The target, an ABM domain-containing protein: MITRIWHGWTTPDYAAAYEQLLRTEIFPGIAARRVPGYRGLSLLRRDHEDEVEFVTIMWFDSLAAVRAFAGEDYTVAVVPAQARALLTRFDAHSAHYETLVAPPSA

The starting design, an 83-residue minibinder: SERARKLKAARKIGESLLEDMLEVGTSEELKKVREKIREKLRENGLESPEELKEVIRYLVVGAILEGRSGKIPTAEEVEKALQ

Modelled complex:
Amino acid sequence: MITRIWHGWTTPDYAAAYEQLLRTEIFPGIAARRVPGYRGLSLLRRDHEDEVEFVTIMWFDSLAAVRAFAGEDYTVAVVPAQARALLTRFDAHSAHYETLVAPPSA
Amino acid sequence: SERARKLKAARKIGESLLEDMLEVGTSEELKKVREKIREKLRENGLESPEELKEVIRYLVVGAILEGRSGKIPTAEEVEKALQ
Repeated sequence: MITRIWHGWTTPDYAAAYEQLLRTEIFPGIAARRVPGYRGLSLLRRDHEDEVEFVTIMWFDSLAAVRAFAGEDYTVAVVPAQARALLTRFDAHSAHYETLVAPPSA
Repeated sequence: SERARKLKAARKIGESLLEDMLEVGTSEELKKVREKIREKLRENGLESPEELKEVIRYLVVGAILEGRSGKIPTAEEVEKALQ
């Protein structure tokens, strides 16, 4: 199983709008693709003094599943233009990890 | 009203920068577009947080419409969607 991790940052003023965009447009759009071997995601938030950090964690059965999601150059982050409009900075590349220990399947 | 005039001017700034925003691929490019937004706001005397938010709102809606249709929306299409 592959864990794919990506970071994006907003100003505090745009953090709620960014979360709403993810919840109502981007994440439903990803789910609707029904990518074979995609297992799900988590969205994390951490507030700093001048910015808000968001982490997207995605799980895939294999690198083939990651390529089905992200394309042949799968390390390039998939950042829709509407998300970029709300971000101040973001990872150009997502990090990929072999998942050695995971929570029980649930 | 003066408020409506300022928000309409902010939307024109958004219209002028939509293609630039759609082409952003890195944080450095994003920073440059956001700096350009602020410069255009200052040039037009639109320095309140509300006008900046309206530019960003325009760009987000414009990008959503472009993603759905595969083409850059007209200002009329974006403004209709903003309502």

The site centres on a target helix carrying A81, Q82, R84, A85 and L86, which runs through L87 into the strand T88 to F90. The target's Y14, L21 and E25, also helical, complete it.

In the starting design, binder M21 and L22 in helix 1 and V24 in the following loop meet target R84 and A85. From helix 2, binder S27, L30 and R34 reach the target strand and the residues just before it. Along helix 3, binder K53 and I56 lie against target Y14, binder V60 against target L86, and binder A63 and I64 against target Q82 and nearby residues. Binder R68 forms a salt bridge with target E25.

All structures and changes in binding here are computed, not measured. Each candidate is built from and compared with the working design, the best one so far.

Problem. Is it true that L to W at position 59 would leave predicted binding unaffected?

Solution. Yes, it is essentially unaffected. Binder L59, in helix 3, only grazes target A85. The larger tryptophan rests against that alanine, but binder V24 loses its packing with target R84. The gain and loss may offset each other, and L59 stays.

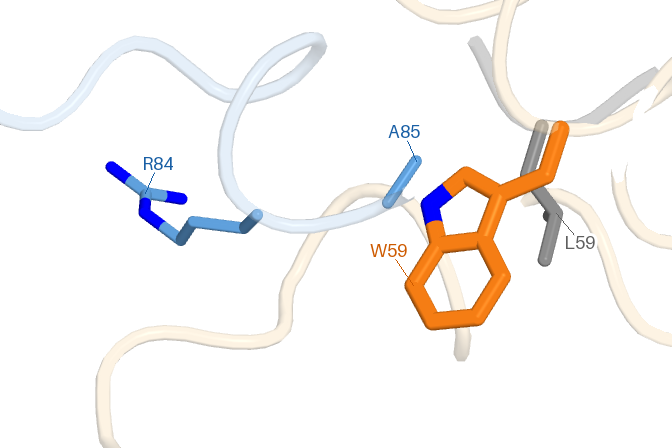
L to W at position 59 beside target R84 and A85, with the old side chain gray, the new one orange and target residues blue. These views use one predicted model apiece and draw its polar contacts as dashes; the text goes by what most predictions agree on, which may be fewer bonds.

Problem. Will L to F at position 30 let the modelled binder engage the target more strongly?

Solution. No, it is predicted to engage less strongly. Binder L30, in helix 2, nestles against target L87, T88 and F90, while the candidate cannot be placed reliably. Phenylalanine is also hydrophobic, so the likely trouble is the size and shape of its rigid ring.

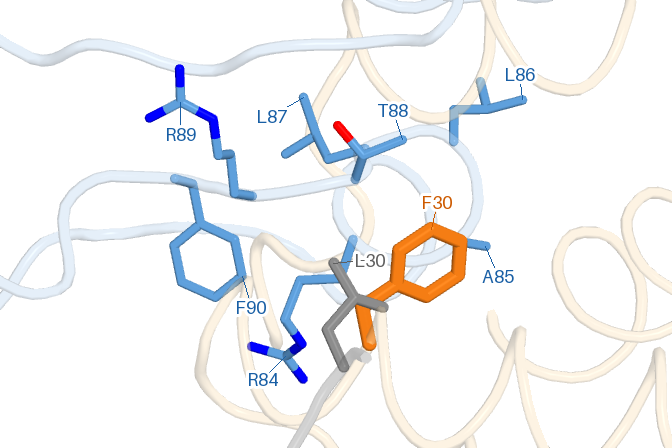
L to F at position 30, overlaid on the earlier pose, with target R84 through F90.

Problem. Would the candidate with L to W at position 22 be expected to bind less well than the working design?

Solution. Yes, less well. Binder L22, in helix 1, hydrogen-bonds through its backbone to target R84. Tryptophan has the same backbone atoms, so its bulk may be disturbing the local fit, though the candidate's placement is too uncertain to tell.

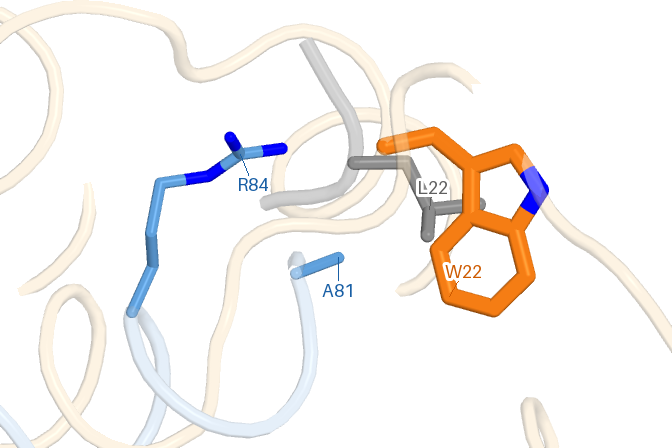
L to W at position 22, overlaid on the earlier pose, with target A81 and R84.

Problem. How is predicted binding affected by T to L at position 26?

Solution. Negatively. Binder T26 sits in the loop before helix 2 and just brushes target F90, and leucine yields no dependable complex. So faint a contact explains little. Threonine's hydroxyl may instead help to organize the loop.

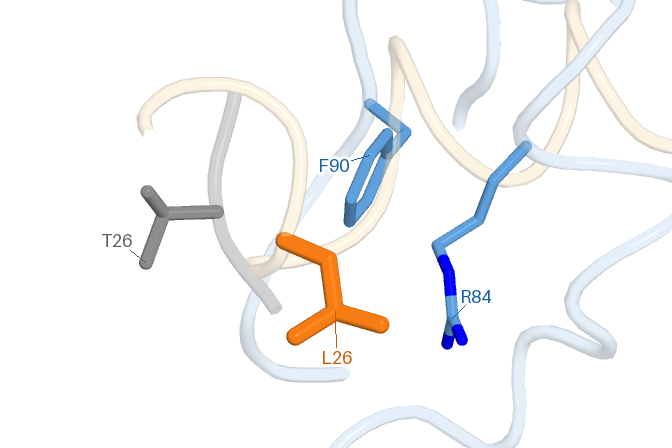
T to L at position 26, overlaid on the earlier pose, with target R84 and F90.

Problem. After S to M at position 27, is the binder predicted to attach better than before?

Solution. No, less well. Binder S27, in helix 2, lies against target R89 and hydrogen-bonds to the backbone of target F90. No reliable arrangement emerges with methionine. It is longer and has no hydroxyl, which probably suits the strand's exposed backbone poorly.

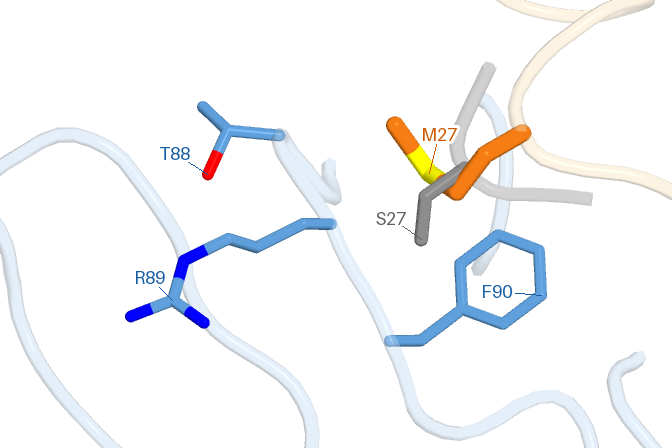
S to M at position 27, with target T88, R89 and F90.

Problem. Is the candidate with A to G at position 63 going to bind worse in the prediction?

Solution. No, it is predicted to bind far better, and it becomes the working design. Binder A63, in helix 3, presses against target A81 and Q82, whereas glycine scarcely reaches them. Less contact does not itself explain a gain. One possibility is that the methyl group props the helices apart, and removing it lets the surrounding interface settle.

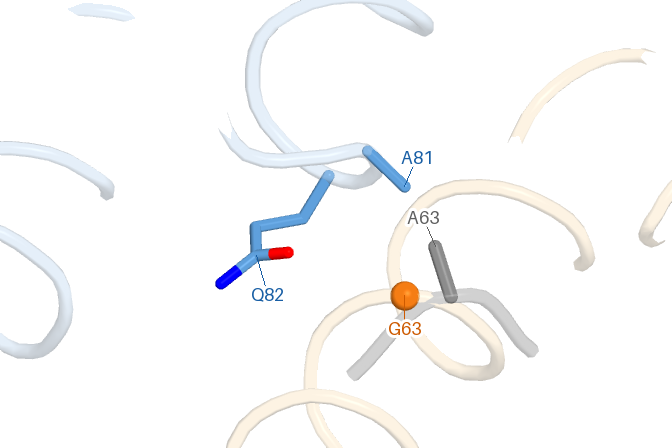
A to G at position 63, with target A81 and Q82.

Problem. Is it true that L to Q at position 30 would leave computed binding unchanged?

Solution. No, it would drop sharply. Binder L30 fits against target L87, T88 and F90, and with glutamine the binder has no clear seat. A polar amide probably pays for leaving water without finding hydrogen-bond partners in this largely nonpolar patch.

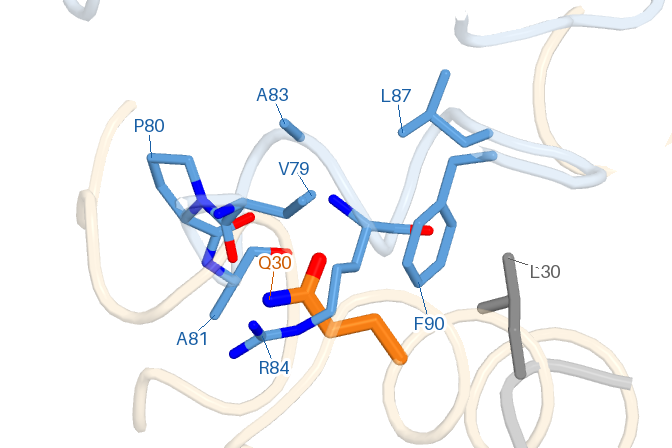
L to Q at position 30, overlaid on the earlier pose, with target residues including R84, L87 and F90.

Problem. Will M to L at position 21 strengthen the predicted engagement with the target?

Solution. Yes, and the substitution is carried forward. In the working design, binder M21 in helix 1 rests on target R84 and A85 and makes a backbone hydrogen bond to that arginine. Leucine does the same, so the contacts do not explain the gain. Being less flexible, it may cost less to hold in place.

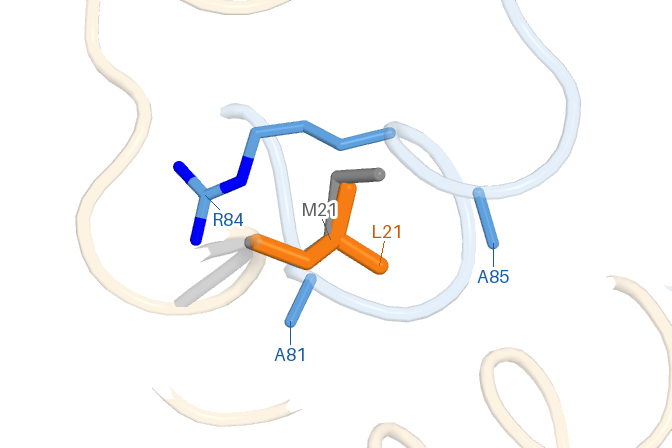
M to L at position 21, with target A81, R84 and A85.

Problem. Would the candidate with G to L at position 63 be expected to bind less well than the working design?

Solution. Yes, far less well. Binder G63 skims target A81 and Q82, and leucine leaves no trustworthy placement. Glycine now outperforms both alanine and leucine, which suggests that the target helix leaves very little room here.

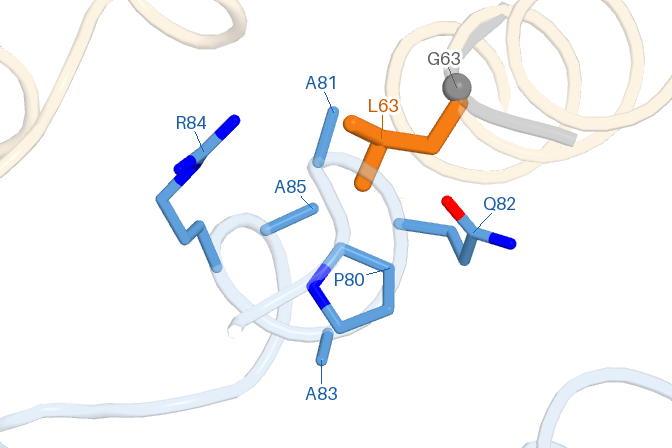
G to L at position 63, overlaid on the earlier pose, with target P80 through A85.

Problem. How does L to G at position 52 affect modelled binding?

Solution. Very negatively. Binder L52, in helix 3, makes only glancing contact with target Y14, and the candidate's position on the target is unresolved. Glycine can loosen a helix, but the contacts establish no cause here.

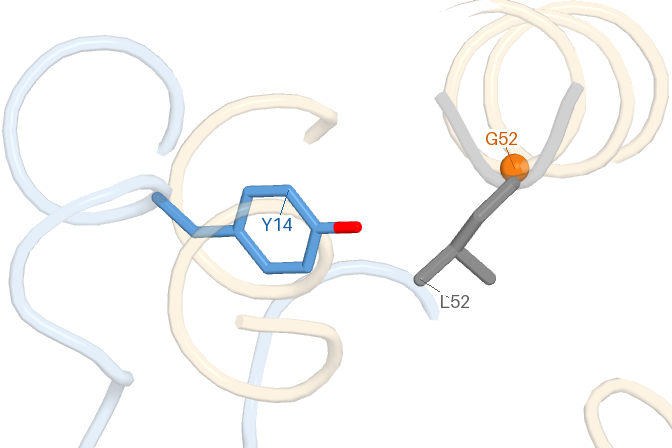
L to G at position 52, overlaid on the earlier pose, with target Y14.

Problem. After G to E at position 25, is the binder expected to attach better than before?

Solution. No, much less well. Binder G25, in the loop, lightly touches target F90 and A92. Glutamate keeps no stable target contact, and binder R34 loses its hydrogen bond to the backbone of target A85. That distant loss suggests the binder shifts in this candidate.

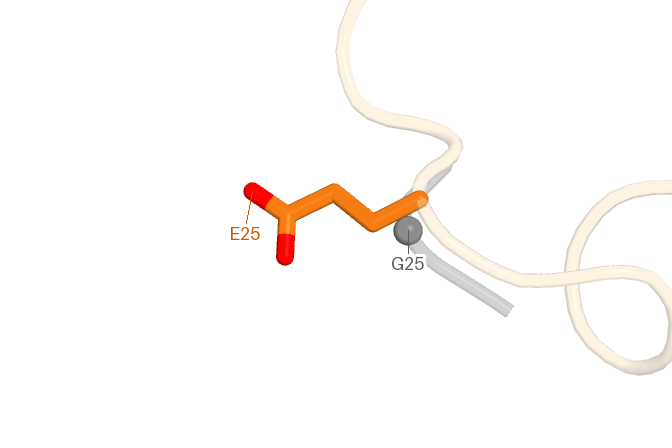
G to E at position 25, with the old binder overlaid on the new pose and no target residue near enough to draw.

Problem. Is T to I at position 26 going to make predicted binding worse?

Solution. Yes, far worse. Binder T26 has only its marginal contact with target F90, and the isoleucine candidate cannot be positioned with confidence. Isoleucine keeps threonine's branching but, like leucine, is larger and lacks the hydroxyl. Both results hint that this loop position prefers something small and polar.

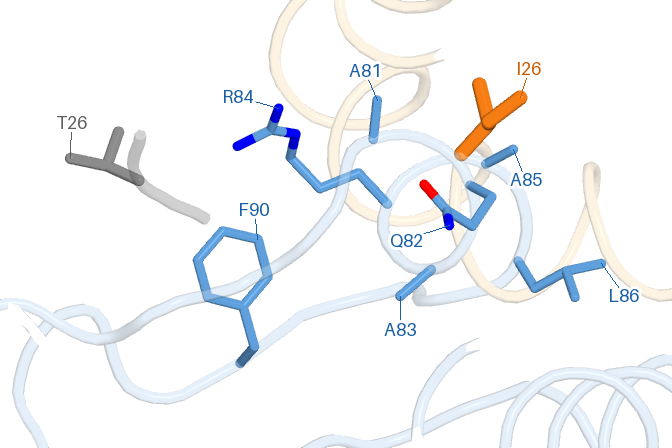
T to I at position 26, overlaid on the earlier pose, with target A81 through L86 and F90.

Problem. Is it true that I to V at position 64 would leave predicted binding as it is?

Solution. No, it would fall steeply. Binder I64, in helix 3, lies against the target's L21, E25 and Q82, while valine gives no convincing complex. Valine is just one carbon smaller, but that extra reach may be needed to bridge these residues.

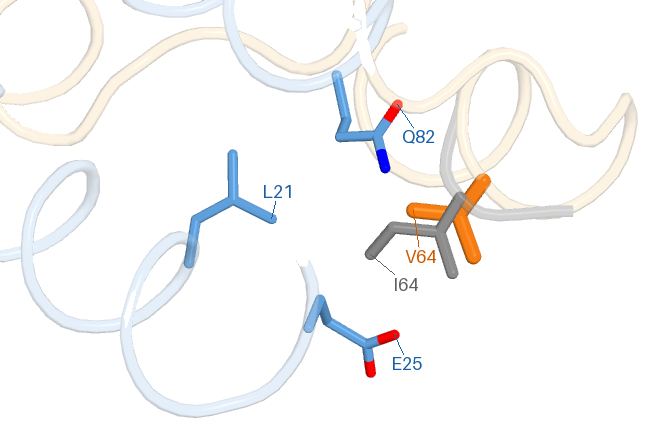
I to V at position 64, overlaid on the earlier pose, with target L21, E25 and Q82.

Problem. Will G to E at position 25, together with L to G at position 52, let the modelled binder engage more strongly?

Solution. Yes, it is predicted to engage more strongly, and both substitutions enter the working design. Like the residues they replace, binder E25 only grazes target F90 and A92, and binder G52 only grazes target Y14. Elsewhere, binder L21 gains packing against target A81, and binder V24 loses its backbone hydrogen bond to target R84.

Each substitution alone is far worse in the same background, so the gain belongs to the pair. A small change in how the binder sits is plausible, but the contacts do not account for the reversal.

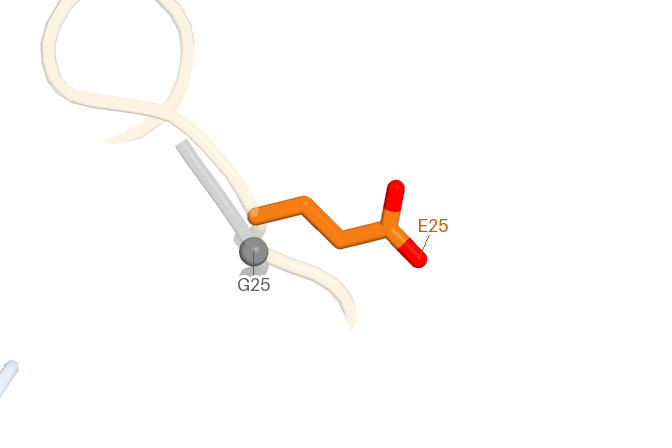
G to E at position 25, with no target residue near enough to draw.

Problem. Would the candidate with L to M at position 30 be expected to bind less well than the working design?

Solution. Yes, far less well. Binder L30 now meets target R84, L87, T88 and F90, of which methionine retains only R84. Binder V24 also loses its packing with target F90. Leucine's compact, branched shape seems to fill this spot in a way that methionine, glutamine and phenylalanine do not.

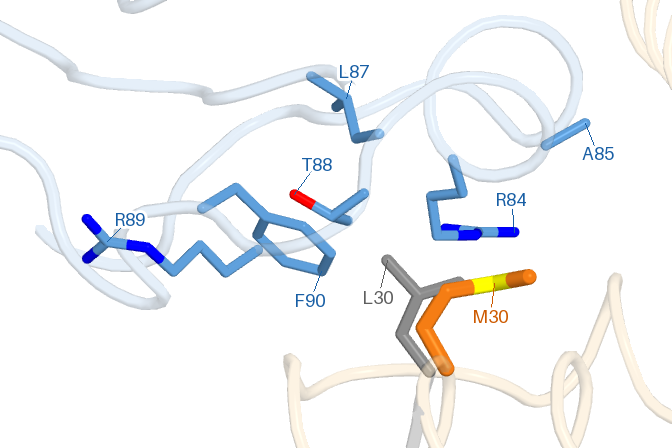
L to M at position 30, with target R84, A85 and L87 through F90.

Problem. How is computed binding affected by L to R at position 59?

Solution. Negatively, by a large margin. Binder L59 is at the edge of contact with target A85, and arginine leaves the binding arrangement uncertain. Since tryptophan is tolerated in the starting design, charge beside a nonpolar surface is a likelier cause than size.

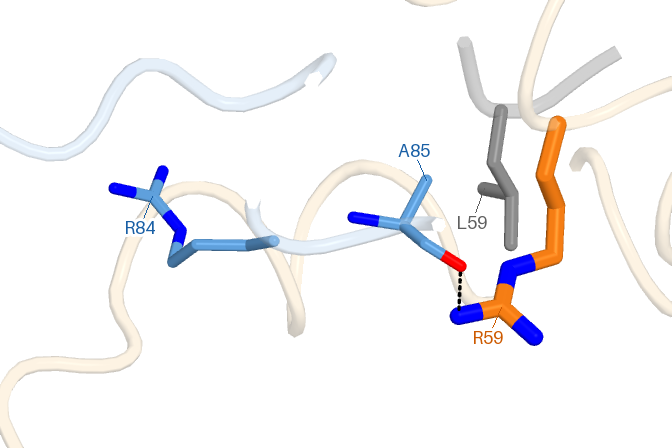
L to R at position 59, overlaid on the earlier pose, with target R84 and A85.

Problem. After R to H at position 34 and G to A at position 63, is the binder predicted to attach better than before?

Solution. No, less well, so neither is kept. Binder R34, in helix 2, rests on target T88, whereas histidine hydrogen-bonds to the backbone of target L87. Alanine at 63 restores close contact with target A81 and Q82. Binder V24 regains its backbone bond to target R84 and binder K53 meets target Y14, while binder L21 loses its packing with target A81. The earlier results at 63 make alanine a suspect, but this candidate does not separate the two substitutions.

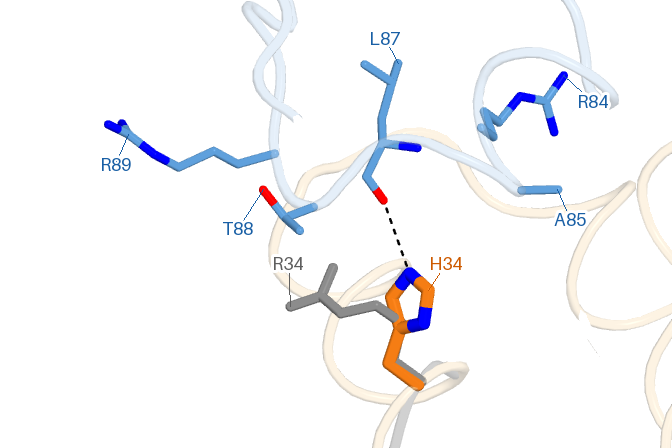
R to H at position 34, with target R84, A85, L87, T88 and R89.

The best design overall: SERARKLKAARKIGESLLEDLLEVETSEELKKVREKIREKLRENGLESPEEGKEVIRYLVVGGILEGRSGKIPTAEEVEKALQ

It carries M to L at position 21, G to E at position 25, L to G at position 52 and A to G at position 63. It is predicted to bind far better than the start, and its interface is modelled with confidence.

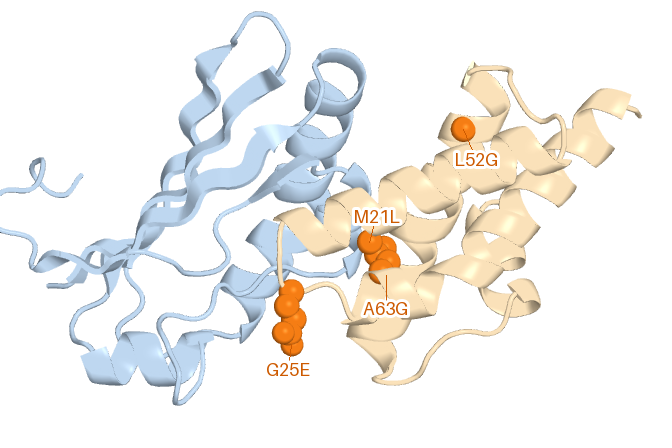
The final complex, with the target pale blue, the binder pale orange and the side chains that differ from the start as orange spheres.

The predictions favor a binder whose side chains are closely sized to this target. Against the target helix, they prefer leucine at binder positions 21 and 22, both with backbone hydrogen bonds to target R84, and glycine at binder position 63, opposite target A81 and Q82. Isoleucine at binder position 64 reaches target E25 and Q82. Against the strand, they prefer a small hydrogen-bonding serine at binder position 27 and leucine at 30, with threonine at 26 in the adjoining loop. Binder V24, I56 and V60 add nonpolar packing, binder R34 rests on target T88, and binder R68 pairs with target E25, although none of these is varied alone.

The predictions disfavor large aromatic rings at binder positions 22 and 30, methionine or glutamine at 30, larger hydrophobic residues at 26 and 27, arginine at 59, added bulk at 63 and a shorter side chain at 64. They favor binder E25 and G52 only as a pair.